The starting design is a nanobody modelled against an Activator of Hsp90 ATPase homologue 1/2-like C-terminal domain-containing protein, with all three CDR loops on the target. Every structure and outcome here is a computational prediction, not a measurement.

Target sequence: MKTKTIRQSATFKAVPHDVYEALMDSKKHGQFTGGEADISREVGGRFTAYDGYIEGVNLELVPDNKIVQSWRGSDWPEGHYSRATFSLEKTPSGTRLTFTQTGVPEEFYADISRGWRDYYWGPMKEVLQK

Starting nanobody: QVQLQESGGGLVQAGGSLRLSCTTSGFYWEILRLSWFRQAPGEEREFVGEISWVKGDTRYADSVKGRFTISRDNAKNTFYLQMNSLKTEDTAVYYCARRILRAYSDPPEGFDPWGQGTQVTVSS

Co-folded model of the target and the binder:
């Protein structure tokens, strides 16, 4: 199976803590995506997001700085996971998020890449800019 | 852009059954929840029922509970409304619509897009 890597970045007018919590808090995550989320706060803990479409396991958590997760959509080949990394960097005006997702199945790459922009970064900017 | 199109409407006698279809151009992660509404002449649109695409959970208006069933076929990108034990008061234009799930910016009606509708007429 061929895979591709997604590399994206986004900026937010919020401190890294607020960006981290938007991604890791089940209620906040659900509010900006519009899909239910159930996210463990522990390394090794499971998460689901986006009304159950997304699931995986927290592989590394550095509060306010880094999230690494195994990550798959429910329509991906059985047992196949990607690796998603969210890196947060404080800036004078807020936070820069650098996102890398390795192991995305080639046939889903375009849709997943657009999904991050349209359903994650965009809505997050709207919620966090205040 | 996600598009929705209903089909399967028609004329049916009271007590009969009819199955409506709602075909979508979107992937199911773009349509997480889909609702059916109906509108009789001179009346406001009435909620009929809703299905969660991924989980398959359903809910229904009291007026149709036990008679109508919503299902989905992910391989065909299609949702179904099975209508049994039809009554003359079920006569309406039936619509499918995607529920907007982003709580921070709901549209006024909470649904976008809407299908164009399909007529169901139940004769006595």
């Amino acid at each position: 199976m061929k895979t591709k890597t997604i590399r994206q970045s986004a900026t937010f007018k919020a401190v890294p803590h607020d960006v981290y919590e938007a991604l890791m808090d089940s209620k906040k995550h659900g509010q900006f995506t519009g899909g239910e989320a159930d996210i463990s706060r522990e390394v090794g803990g499971r998460f689901t997001a986006y009304d159950g479409y997304i699931e995986g396991v927290n592989l590394e958590l550095v509060p306010d700085n880094k999230i690494v997760q195994s990550w798959r959509g429910s329509d991906w080949p059985e047992g196949h996971y990607s690796r998603a990394t969210f890196s947060l960097e404080k800036t004078p005006s807020g936070t820069r998020l650098t996102f890398t997702q390795t192991g995305v199945p080639e046939e889903f790459y375009a849709d997943i890449s657009r999904g991050w922009r349209d359903y994650y970064w965009g809505p997050m900017k709207e919620v966090l800019q205040k | 852009q996600v598009q929705l199109q209903e089909s399967g409407g028609g004329l049916v006698q009271a007590g009969g059954s009819l199955r409506l279809s709602c075909t979508t151009s979107g992937f199911y992660w773009e349509i997480l929840r889909l609702s059916w509404f109906r509108q009789a002449p001179g009346e406001e649109r009435e909620f009929v029922g809703e299905i969660s695409w991924v989980k398959g959970d359903t809910r229904y208006a009291d007026s149709v509970k036990g008679r109508f069933t919503i299902s989905r076929d992910n391989a065909k990108n299609t949702f179904y409304l099975q209508m049994n034990s039809l009554k003359t008061e079920d006569t309406a234009v039936y619509y499918c619509a995607r529920r907007i799930l982003r709580a921070y910016s709901d549209p006024p009606e909470g649904f976008d897009p809407w299908g164009q509708g399909t007529q169901v007429t139940v004769s006595s």

Numbering is sequential along each chain, and mutations always belong to the binder. In CDR1, Trp29 lies among target Tyr50, Tyr53, Asp111, Gly115 and Tyr119, with Phe27, Tyr28 and Leu32 packing nearby. Binder Glu30 pairs with target Arg114, while binder Arg33 and Lys55 face an acidic patch formed by target Glu36 and Asp51. CDR3 contributes Leu101 and Tyr104. This design is the first reference, and only a variant that improves on the reference replaces it.

Trial 1 makes Arg102Gly and Tyr104Thr, and the predicted effect is negative. Tyr104 rests on target Pro123 and Glu126 in the reference, while Arg102 only grazes the surface. Shortening both may leave CDR3 too little to pack with, but the variant cannot be placed reliably, so its contacts are unknown.

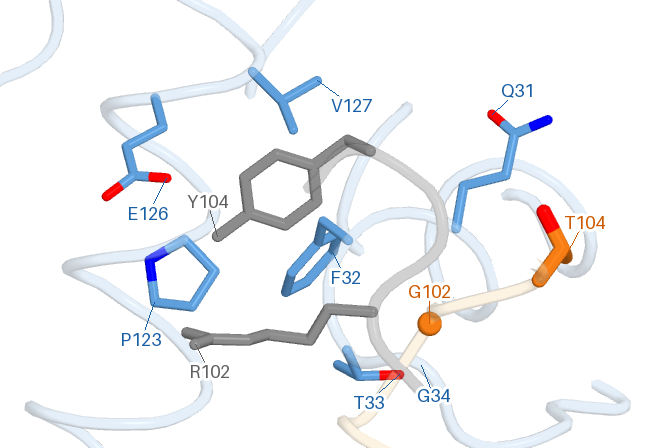
Tyr104Thr and Arg102Gly are laid onto the reference pose near target Pro123 and Glu126, with old side chains gray, new ones orange and target residues blue. Here and below, any dashes link polar atoms that lie close in one sampled model; the discussion ignores those that don't recur across predictions.

Trial 2 combines Tyr28Phe, Arg33Pro, Arg102Pro and Tyr104Gly, giving a poorer predicted binder with an uncertain pose. Phenylalanine lacks the hydroxyl with which Tyr28 hydrogen-bonds to target Ser74 and the Asp75 backbone. Proline cannot replace Arg33's salt bridges and also restricts the backbone. Any of these changes could contribute.

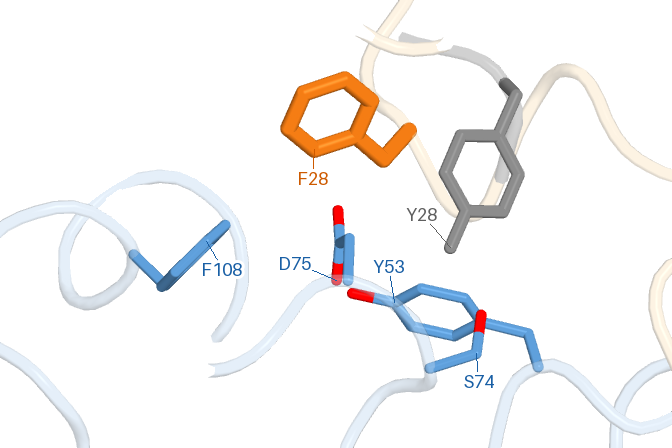
Tyr28Phe is shown beside target Tyr53, Ser74 and Asp75.

With Arg102Leu and Ala103Asn in trial 3, predicted affinity decreases. Both original residues merely brush the target around Gln31, and the variant has no dependable pose, so the contacts do not explain the loss.

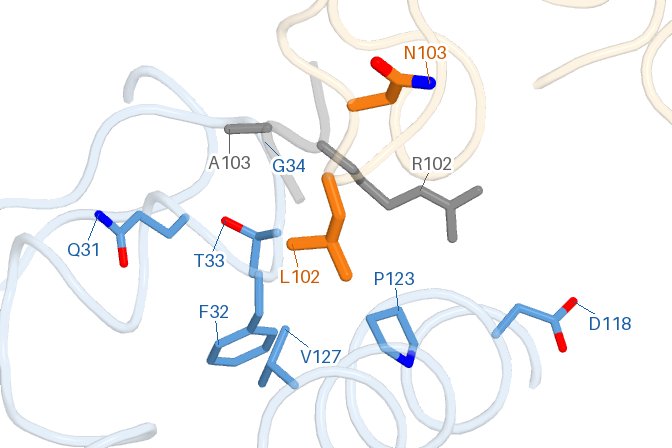
Arg102Leu and Ala103Asn appear near target Gln31, Thr33 and Pro123.

Trial 4 brings Phe27Tyr, Tyr28Gln, Trp29Tyr and Ser52Glu, and the modelled interaction gets weaker. No clear placement emerges. Tyrosine may fill Trp29's site less fully, and Glu52 would bring a negative charge near target Asp51.

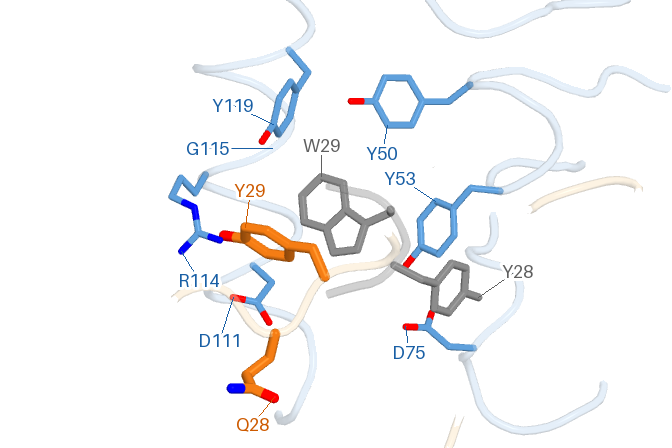
Trp29Tyr and Tyr28Gln are overlaid on the reference pose near target Tyr50, Tyr53 and Tyr119.

In trial 5, the set Glu30Phe, Leu32Val, Arg102Gln and Ala103Thr is computed to be unfavorable. The new contacts are uncertain, but phenylalanine cannot keep the salt bridge to target Arg114, and valine has less reach toward target Tyr50 and Asp51.

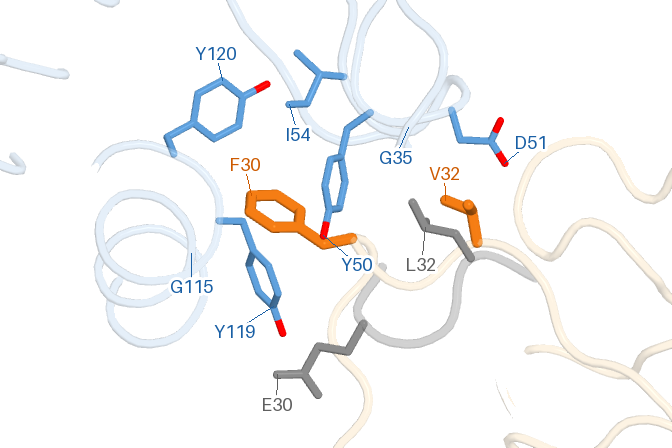
Glu30Phe and Leu32Val are overlaid on the reference pose near target Tyr50, Asp51 and Tyr119.

Leu32Met and Leu101Ser make trial 6 a poorer predicted binder. In the reference, Leu32 lies against target Tyr50 and Asp51, and Leu101 against target Gly34. A flexible methionine and a small polar serine may cover these surfaces less well, though no trustworthy pose confirms it.

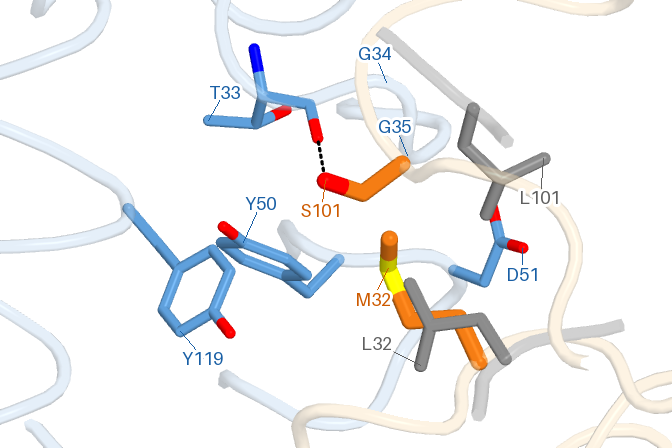
Leu32Met and Leu101Ser are shown with target Gly34, Tyr50 and Asp51.

Trial 7 makes Ser52Arg and Ala103Ser, and predicted affinity increases greatly. Ser52 hardly reaches target Asp51, whereas Arg52 forms a salt bridge with target Glu36. A long, positive side chain plausibly suits this acidic patch. Ser103 makes no lasting contact, but its neighbor Arg102 gains a salt bridge to target Glu126 and a hydrogen bond to the target Phe32 backbone, while Tyr104 loses its packing. Either mutation could contribute, and both enter the new reference.

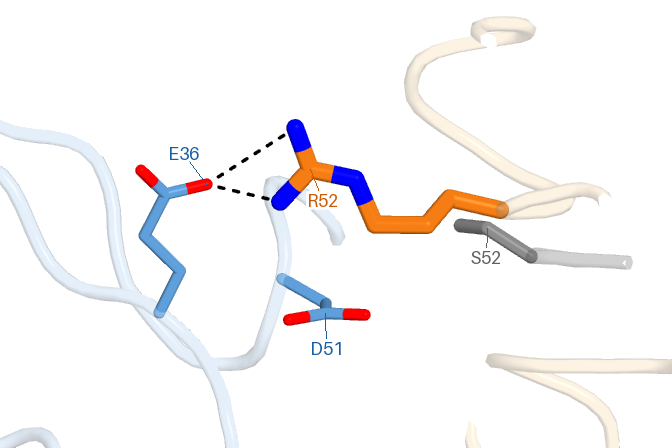
Ser52Arg is shown with target Glu36 and Asp51.

Trial 8 combines Phe27Tyr, Tyr28Ile, Arg33Gly and Arg102His, with a strongly negative predicted effect. The variant has no reliable pose. It gives up the arginines that pair with target Asp51 and Glu126, a likely cost that cannot be separated from the two aromatic replacements.

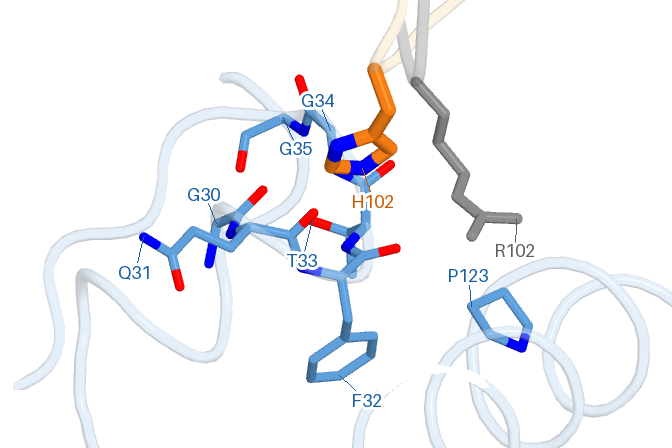
Arg102His is overlaid on the reference pose near target Phe32, Thr33 and Pro123.

With Leu32Ile and Ile100Lys in trial 9, the modelled interaction gets weaker. Ile32 keeps target Tyr50 but loses Asp51, and neither side chain at binder position 100 holds a contact. The lost packing may matter, although Trp29 gains target Tyr120.

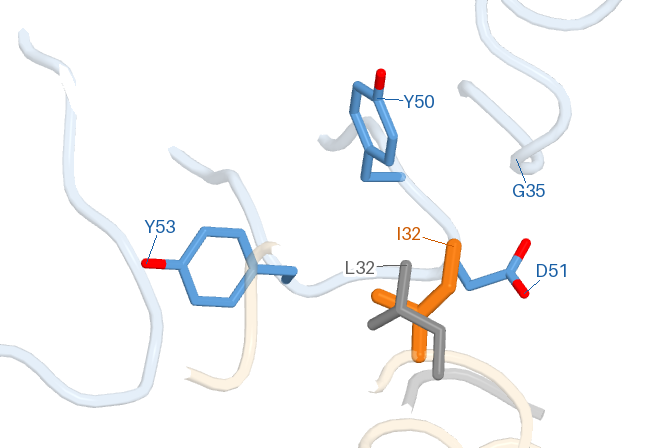
Leu32Ile appears beside target Tyr50, Asp51 and Tyr53.

Trial 10 makes Tyr28Ile and Leu101Gly, and predicted affinity is essentially unchanged, so the reference stays. Ile28 keeps target Tyr53 but loses Asp75, Gly101 only skims target Gly34, and Arg102 loses its hydrogen bond and salt bridge. The contacts do not explain why these losses cost so little, a reminder that a visible contact need not be essential.

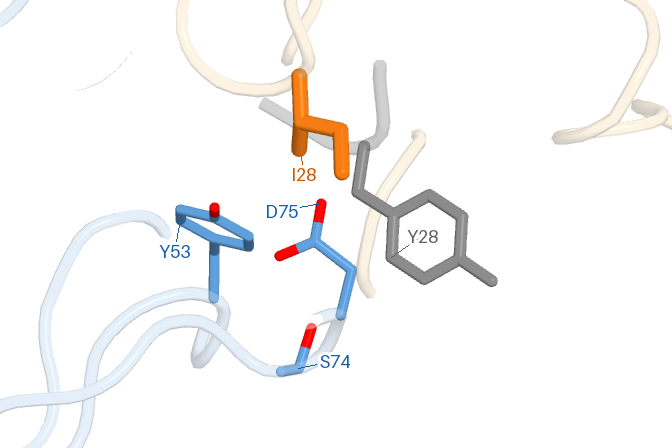
Tyr28Ile is shown with target Tyr53, Ser74 and Asp75.

Trial 11 combines Leu32Ile, Trp53Arg, Ile100Lys and Pro108Leu, giving a far better predicted binder. Ile32 trades target Asp51 for Tyr53 while keeping Tyr50, so its hydrophobic side chain now meets two rings. Tyr28 gains a backbone hydrogen bond to target Asp75 and Tyr104 settles on target Asp118, although Glu30 approaches the like-charged target Asp111.

Two of these mutations were computed to be unfavorable as a pair in trial 9, so the difference lies in adding Trp53Arg, Pro108Leu or both. Neither touches the target steadily, which suggests an indirect effect through loop shape or overall charge. All four are carried forward in the new reference.

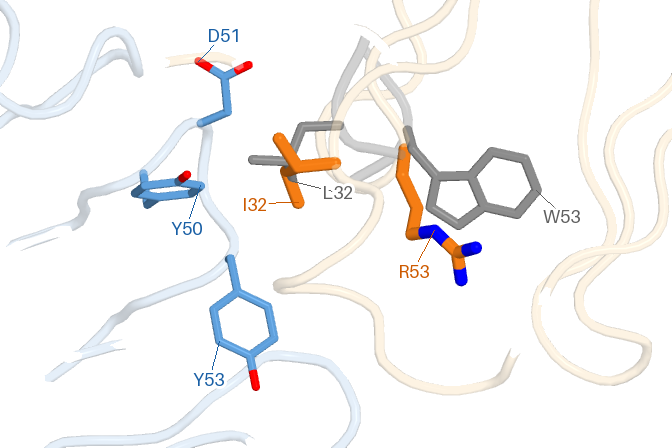
Leu32Ile and Trp53Arg appear with target Tyr50, Asp51 and Tyr53.

In trial 12, the set Tyr28Ser, Val54Ile, Lys55Ser and Tyr104Thr is computed to be unfavorable. Ser55 loses the salt bridge to target Glu36, Thr104 leaves target Asp118, and Phe27 comes off target Phe108 and Asp111. New hydrogen bonds, including one from Ser28 to target Tyr53, apparently do not compensate.

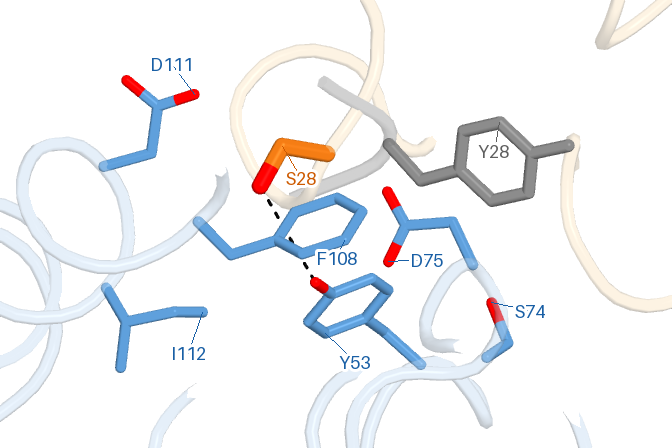
Tyr28Ser is shown with target Tyr53, Asp75 and Asp111.

Trial 13 makes Tyr28Thr and Val54Arg, and predicted affinity decreases sharply. Val54 sits against target Gly52 and Ser74, where arginine may be too bulky, and threonine lacks the ring spanning target Tyr53, Ser74 and Asp75. With the pose unresolved, both explanations are tentative.

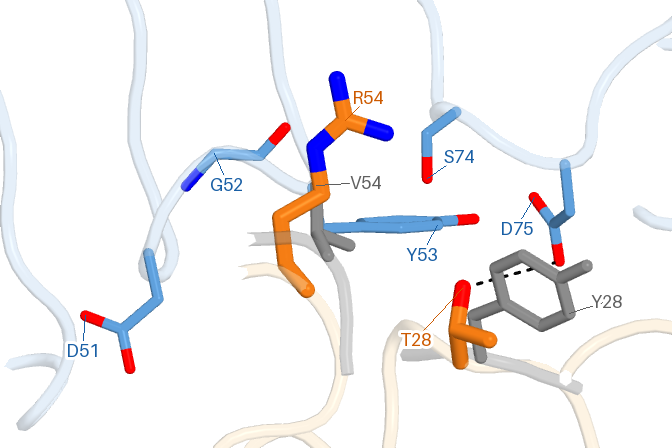
Val54Arg and Tyr28Thr appear near target Gly52, Tyr53 and Ser74.

With Tyr28Thr, Ile32Leu, Leu101Gly and Tyr104Arg in trial 14, the modelled interaction gets much weaker. Thr28 retains only target Tyr53, Leu32 retains only target Tyr50, and Gly101 and Arg104 hold no contact. Packing thins across two loops, which probably adds up, although Leu101Gly was tolerated in trial 10.

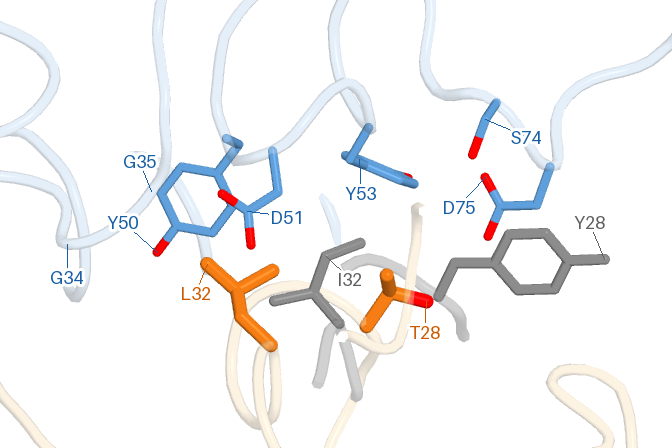
Tyr28Thr and Ile32Leu are shown with target Tyr50, Tyr53 and Asp75.

Trial 15 brings Glu30Arg, Arg33Gln, Lys55Glu and Arg102Gly, and the predicted effect is strongly negative. The binder adopts a different pose. Arg30 pairs with target Asp75, but the other three positions lose their salt bridges to target Asp51, Glu36 and Glu126, respectively. One new ion pair seemingly cannot replace these.

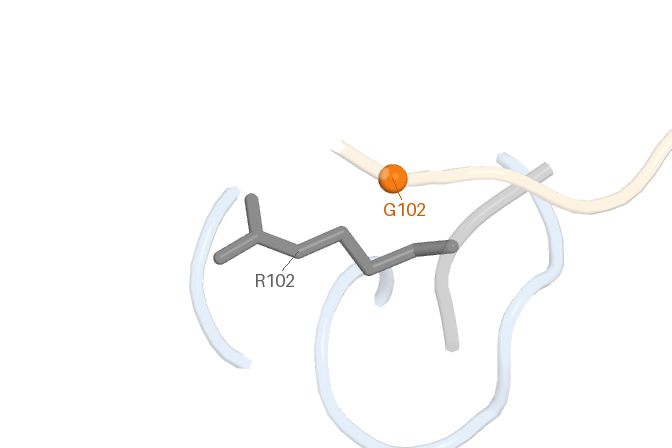
Arg102Gly is shown with the reference binder laid onto the new pose and no target residue close enough to draw.

The best design overall comes from trial 11 and is a far better predicted binder than the start, with a confidently modelled interface. It carries Leu32Ile, Ser52Arg, Trp53Arg, Ile100Lys, Ala103Ser and Pro108Leu.

Final nanobody: QVQLQESGGGLVQAGGSLRLSCTTSGFYWEIIRLSWFRQAPGEEREFVGEIRRVKGDTRYADSVKGRFTISRDNAKNTFYLQMNSLKTEDTAVYYCARRKLRSYSDPLEGFDPWGQGTQVTVSS

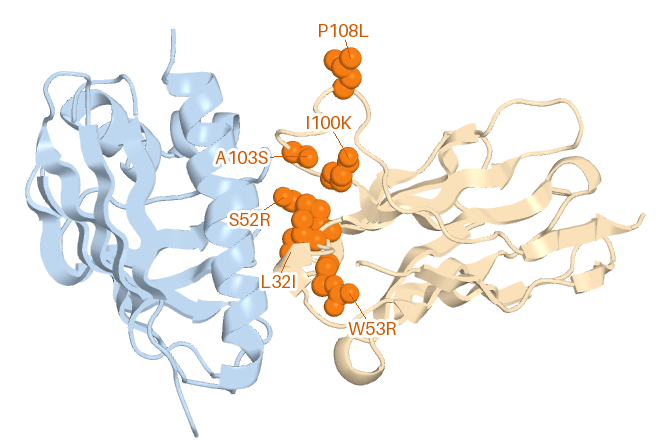
The final complex has the target in pale blue, the binder in pale orange and the side chains that differ from the start as orange spheres.

The predictions favor a binder with an aromatic and hydrophobic CDR1: Trp29 among the target's tyrosines, supported by Phe27, Tyr28 and Ile32. They also favor positive charge at binder positions 33, 52 and 55, facing target Glu36 and Asp51. Around this core, the best design keeps a compact Val54, Leu101 and Tyr104 for packing, and Arg102 near target Glu126. Arg53 and Leu108 are worth keeping together despite making no steady contact.

The predictions argue against removing or reversing positive charge at the acidic patch, shrinking several packing residues at once, and probably placing arginine at position 54. Since every trial changes several residues, these preferences are firmer for combinations than for any single position.